# Fitting a Helical Minibinder to an Anti-Sigma Factor Antagonist

How do you grip a surface that is both greasy and charged? Our target, an anti-sigma factor antagonist, offers a patch of phenylalanine, proline and valine, flanked by acidic side chains and an arginine. Covering nonpolar groups generally pays, but stripping water from a charge is costly unless the binder supplies a partner.

Here is the target: MALPQLNVHRHDRNTHALLTLAGEIDLTTAPLVRAALTECLRDGIRTVDVDLTAITFCDGSGLNAFLTAYQIAHEAGTTVQLHHPPPPTARVIEITGSGFLLHELHALPRTPAARRVPAASGGAL

And here is our starting binder, 92 residues long: PNSLFYFYYLFVILEILIRIFRRRRGDERRERVLEKLEEIKEEFREAYENNGSPENFDISEINRLMRELYHEAPDDEELQELILIMFLFLVN

Every structure and outcome we will discuss is a computer prediction, with no laboratory measurement behind it.

The binder meets the target through helices 3 and 4. Helix 3 lies against the target's loop residues E24, D26 and F57, while helix 4 also reaches its helical P88, R91 and V92. Each variant is built on the best design so far and compared with it, and changes are always to the binder.

## 1. H71M

We begin on helix 3, where H71 hydrogen-bonds to the target's E24. H71M is expected to weaken binding. The variant cannot be placed reliably on the target, but methionine's inability to donate that hydrogen bond is a plausible cause. Histidine stays.

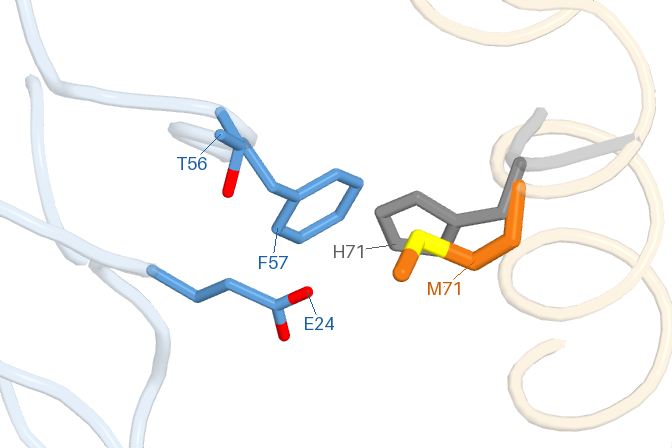
H71M, with the old side chain in gray, the new one in orange, and target residues E24, T56 and F57 in blue. Each close-up shows one of several predicted models, with close polar atoms joined by dashes; the text goes by what most predictions agree on, which may be fewer bonds.

## 2. E78D and L84Q

On helix 4, E78 has no steady partner, while L84 rests against the target's F57, P88 and V92. Predicted binding with E78D and L84Q worsens, and no dependable pose emerges. A polar amide may suit that nonpolar patch poorly, though we cannot separate the changes. We keep neither.

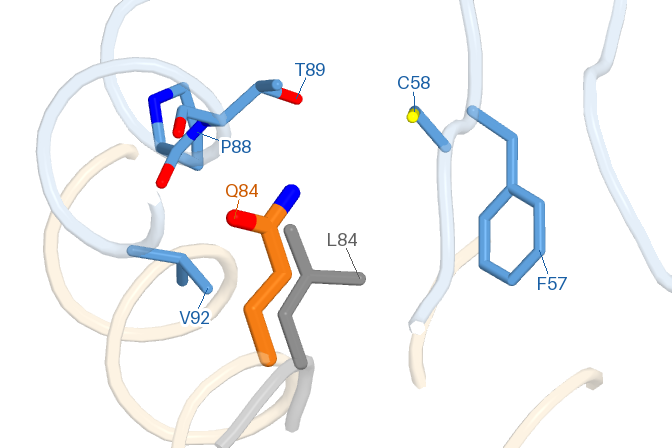
L84Q among target residues F57, P88 and V92.

## 3. N63S and R67K

On helix 3, N63 makes no lasting contact, while R67 forms salt bridges with the target's E24 and D26 and leans on F57. The computed effect of N63S with R67K is an improvement.

Lysine preserves both bridges and packs against E24 and F57, S63 stays unengaged, and the binder's L84 gains the target's D59. Perhaps the smaller cation fits more neatly, but either change could be responsible. Both go forward.

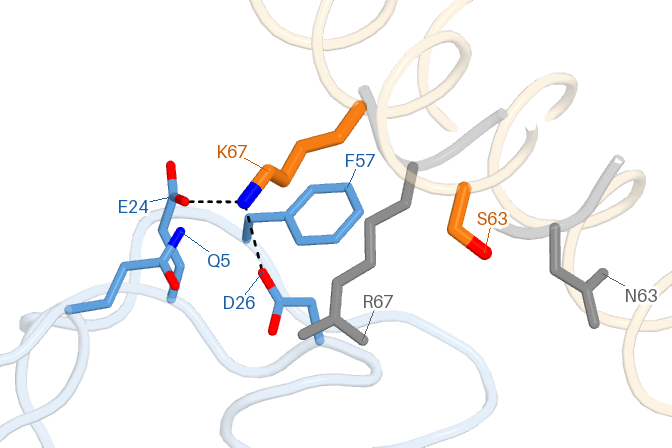
R67K and N63S with target residues E24, D26 and F57.

## 4. L84H and L88F

Now consider two leucines on helix 4. L84 touches the target's F57, D59, P88, T89 and V92, and L88 also meets V92. With L84H and L88F, predicted engagement falls sharply. The placement is uncertain, but rigid rings may fit badly where leucines sat. Both leucines stay.

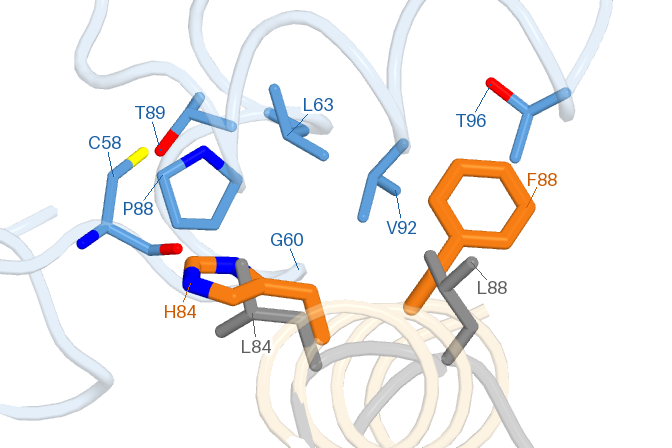
L84H and L88F with target residues G60, P88, V92 and T96.

## 5. S60F and Y70E

On helix 3, S60 grazes the target's L27, and Y70 lies against its F57 and P88. For S60F with Y70E, the prediction is a large decrease in binding, with no trustworthy pose. Glutamate would replace ring packing with charge, and the added phenylalanine might crowd its neighbors. We discard both.

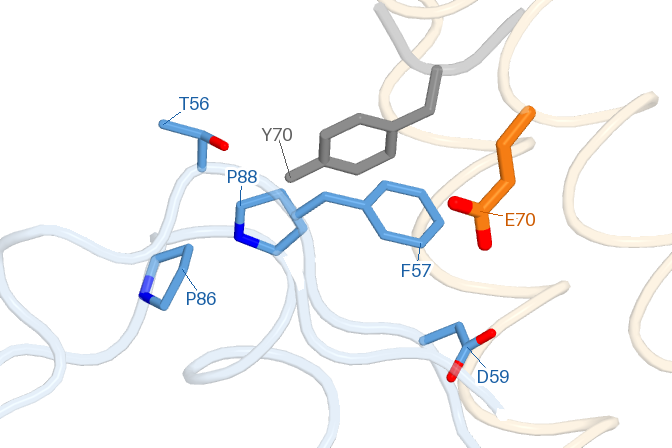
Y70E with target residues F57, D59 and P88.

## 6. K67R and L84F

Here K67, which bridges the target's E24 and D26, returns to arginine, and L84, in the nonpolar patch, becomes phenylalanine. This variant gives a large loss of predicted affinity, and its contacts are unclear. The ring may be too bulky, although the reversal could also contribute. Neither is retained.

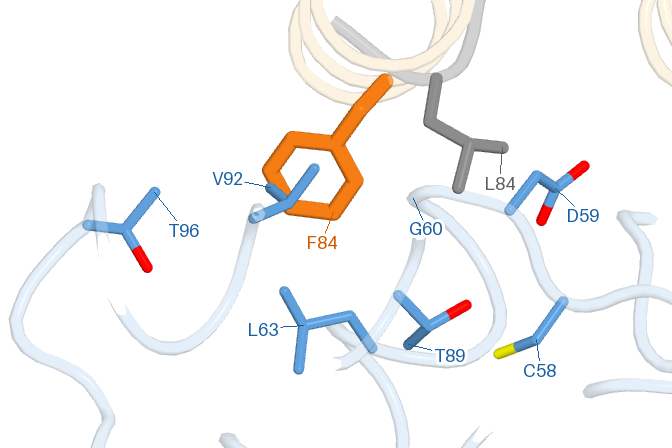
L84F with target residues D59, T89 and V92.

## 7. H71Y

Let's return to H71 and its hydrogen bond with the target's E24. H71Y is expected to improve binding.

Tyrosine hydrogen-bonds to both E24 and T56 on the target and packs against them too. Recall that methionine fared worse here. Together, these single changes suggest that the position rewards a hydrogen-bond donor, and that tyrosine's longer reach finds an extra partner. We carry Y71 forward.

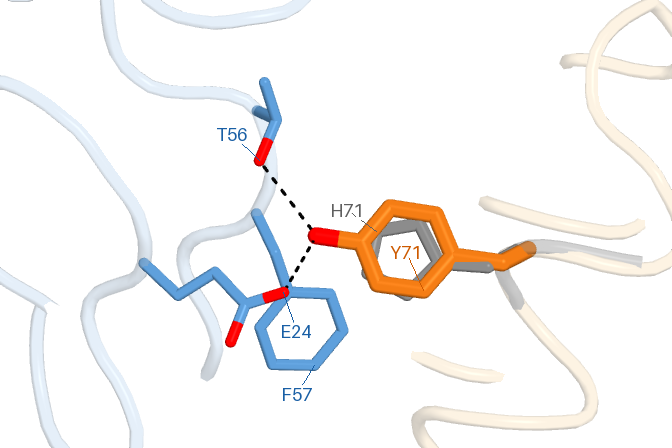
H71Y beside target residues E24, T56 and F57.

## 8. K67E and L84D

Suppose we put acids in place of K67, partner to the target's E24 and D26, and L84, which covers its F57, P88 and V92. Modelled binding with K67E and L84D worsens greatly, leaving no clear arrangement. Repulsion between acids and burial of a charge are both likely costs. We drop the pair.

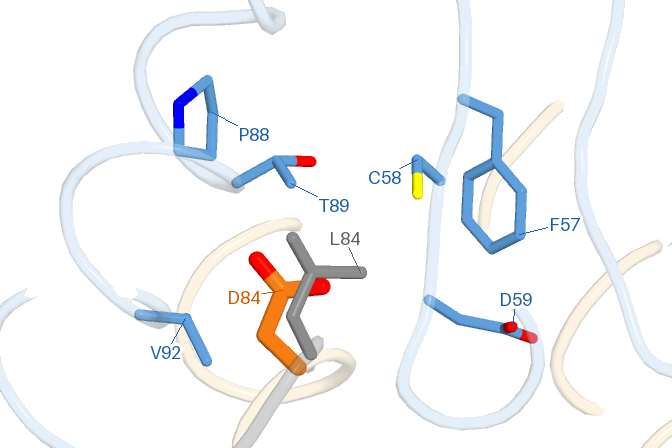
L84D among target residues F57, D59, P88 and V92.

## 9. E77D and E81H

On helix 4, E77 touches the target's P87 and P88, and E81 forms a salt bridge with its R91. The predicted effect of E77D with E81H is a large reduction in binding. Without a reliable pose, we can only suspect shorter reach at 77 or a lost bridge at 81. The variant is set aside.

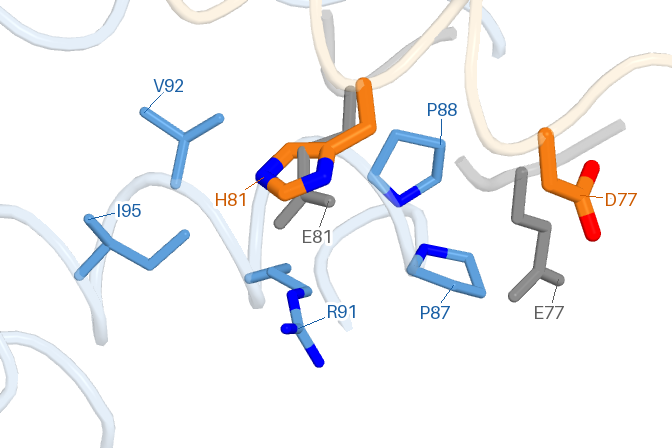
E81H and E77D with target residues P87, P88 and R91.

## 10. Y70F and L88H

Y70 sits against the target's F57 and P88, and L88 against its V92. With Y70F and L88H, computed engagement wanes.

Phenylalanine keeps tyrosine's partners, but H88 meets the target's T96 instead of V92, and the binder's E77 loses P88. The cost could lie in the missing hydroxyl or the more polar residue at 88. We adopt neither.

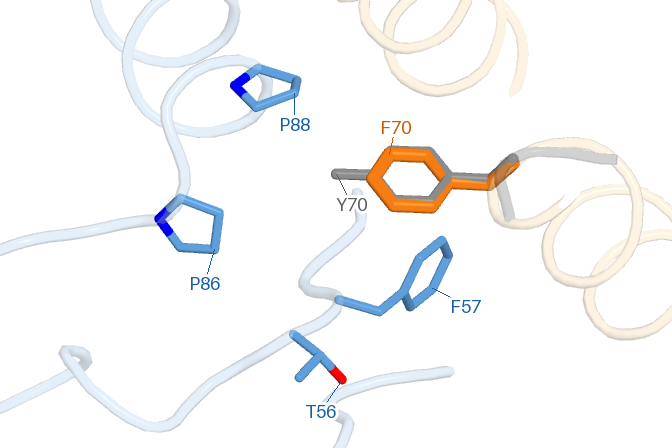
Y70F beside target residues T56, F57 and P88.

## 11. Y70Q and Q80I

Y70 on helix 3 and Q80 on helix 4 share the target's P88, with Y70 also touching F57. For Y70Q with Q80I, predicted binding decreases steeply, and the binder's position is unresolved. Losing the ring may matter, as suspected with Y70E, but so might branching at 80. Both original residues remain.

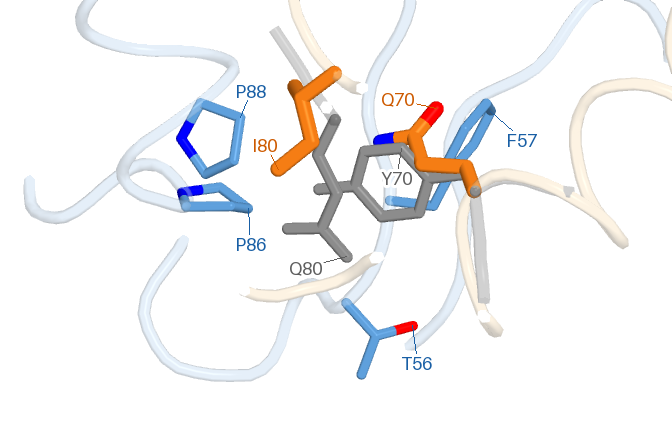
Y70Q and Q80I with target residues F57, P86 and P88.

## 12. K67N and Q80M

K67 pairs with the target's E24 and D26, while Q80 rests on its P88. Combining K67N and Q80M brings a large loss of predicted affinity and no convincing pose. Short, neutral asparagine cannot form salt bridges, which may explain it, though methionine's share is unknown. We keep neither.

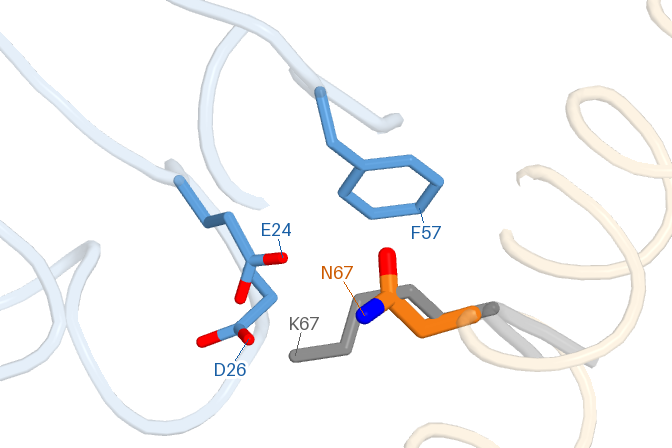
K67N with target residues E24, D26 and F57.

## 13. E77K and F87Y

Along helix 4, E77 contacts the target's P87 and P88, and F87 contacts its F57 and D59. E77K with F87Y is expected to weaken binding greatly.

Yet K77 still touches P88, and Y87 keeps both partners, so the contacts hardly explain a drop this size. Possibly lysine is repelled by the target's R91, or the new hydroxyl is awkwardly buried. Neither goes forward.

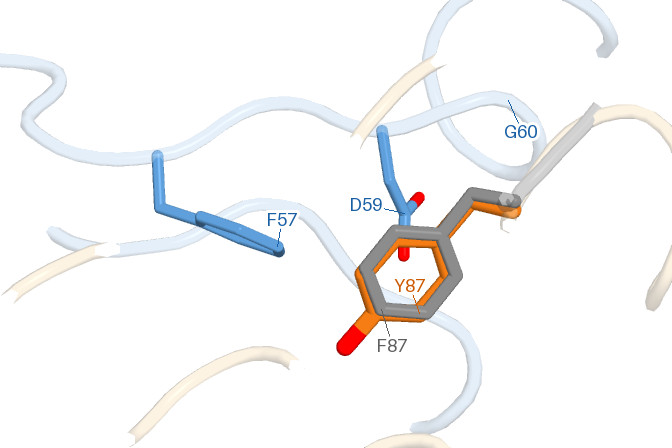
F87Y beside target residues F57, D59 and G60.

## 14. K67S and L84F

Again we take K67, with its bridges to the target's acids, and L84, in the nonpolar patch. Predicted binding with K67S and L84F worsens severely, and no settled pose appears. Serine gives up the charge, and phenylalanine may crowd the patch, but neither effect is isolated. Lysine and leucine stay.

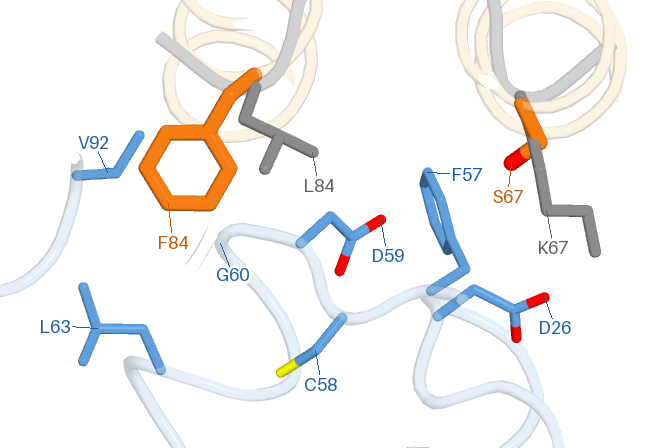
L84F and K67S with target residues D26, F57, D59 and V92.

## 15. Y8A and E81V

Y8, on helix 1, has no steady target contact, whereas E81 holds its salt bridge to the target's R91. The computed effect of Y8A with E81V is an improvement.

Valine packs against the target's P88 and R91, and the binder's S63 picks up L27. Meanwhile, the binder's L84, F87 and L88 lose the target's T89, F57 and V92, respectively. So that salt bridge appears dispensable, making its loss a weak explanation for variant 9. Nonpolar packing may compensate, though Y8A could contribute. We keep both.

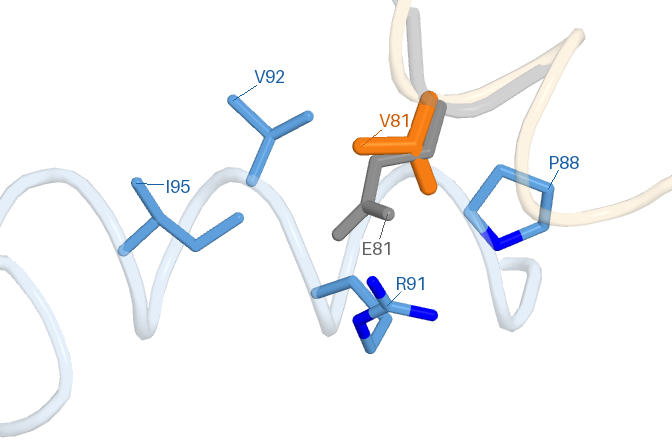
E81V with target residues P88, R91 and V92.

## 16. Y6K and I85L

Y6, also on helix 1, lacks a regular target partner, and I85 on helix 4 only brushes the target's V92 and I95. With Y6K and I85L, predicted engagement strengthens.

Leucine now packs against both, although the binder's E77 and V91 lose the target's P87 and G60, respectively. Moving the side chain's branch outward plausibly improves the fit, but we cannot exclude an indirect effect of Y6K. Both go forward.

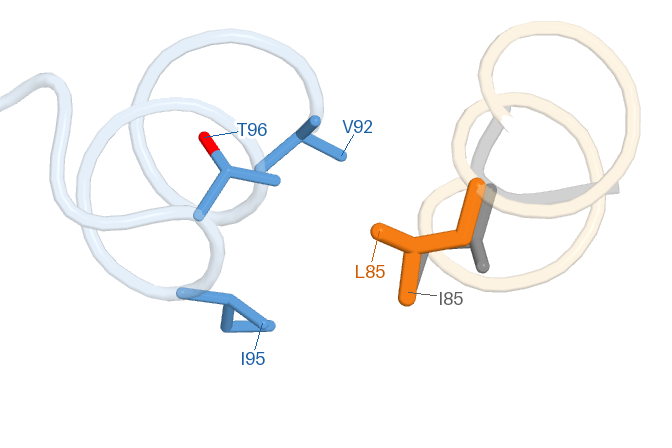
I85L beside target residues V92, I95 and T96.

## 17. E78D and F87S

By now, E78 forms a salt bridge with the target's R91, and F87 lies against its D59. E78D with F87S gives a loss of predicted affinity.

Aspartate keeps the bridge, and serine touches D59 while hydrogen-bonding to the backbone of the target's G60. The binder's E77 gains packing with R91, but its L85 loses I95. The new bond may not repay the lost nonpolar surface, though the shorter acid could also matter. We retain neither.

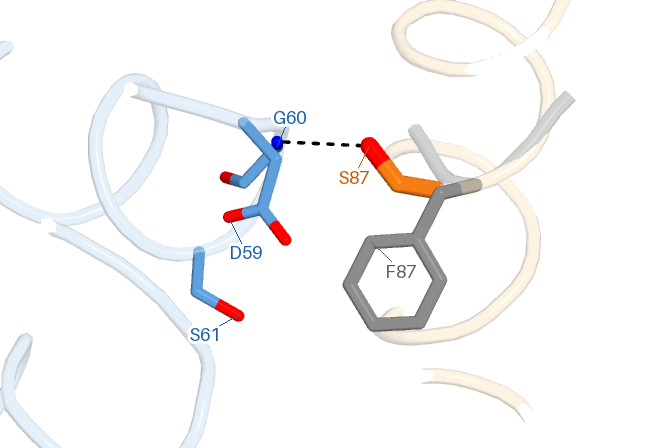
F87S with target residues D59, G60 and S61.

## What this target wants

The best design overall is variant 16, carrying Y6K, Y8A, N63S, R67K, H71Y, E81V and I85L. Its interface is confidently modelled, and it is predicted to bind far better than the start.

Here is its sequence: PNSLFKFAYLFVILEILIRIFRRRRGDERRERVLEKLEEIKEEFREAYENNGSPENFDISEISRLMKELYYEAPDDEELQVLILLMFLFLVN

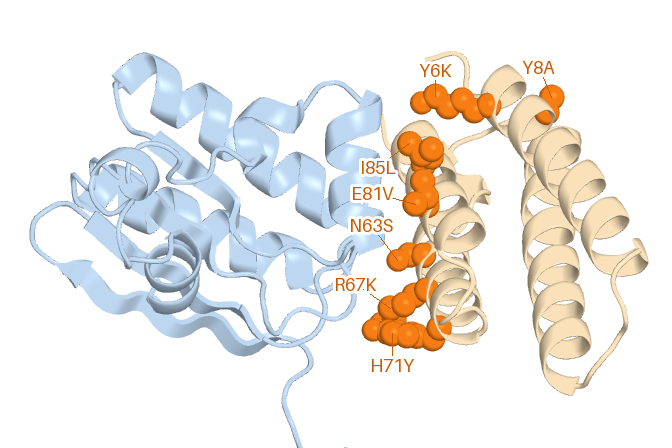
The whole final complex, with the target in pale blue, the binder in pale orange, and side chains that differ from the start as orange spheres.

On the binder's helix 3, the predictions favor lysine at 67 for the target's E24 and D26, an aromatic ring at 70 against F57 and P88, and tyrosine at 71 to hydrogen-bond with E24 and T56. Only position 71 was changed alone, so the other preferences are inferences from pairs.

On helix 4, they favor moderately sized nonpolar side chains, with valine at 81 and leucines at 84, 85 and 88, covering the target's G60, P88, V92 and I95. Glutamine at 80 and phenylalanine at 87 add packing, while glutamates at 77 and 78 pair with the target's R91.

They disfavor variants that remove the positive charge at 67, strip the ring from 70 or 87, or put a polar or aromatic residue at 84. The favored binder has a closely fitted nonpolar center, with complementary charges and hydrogen bonds around its rim.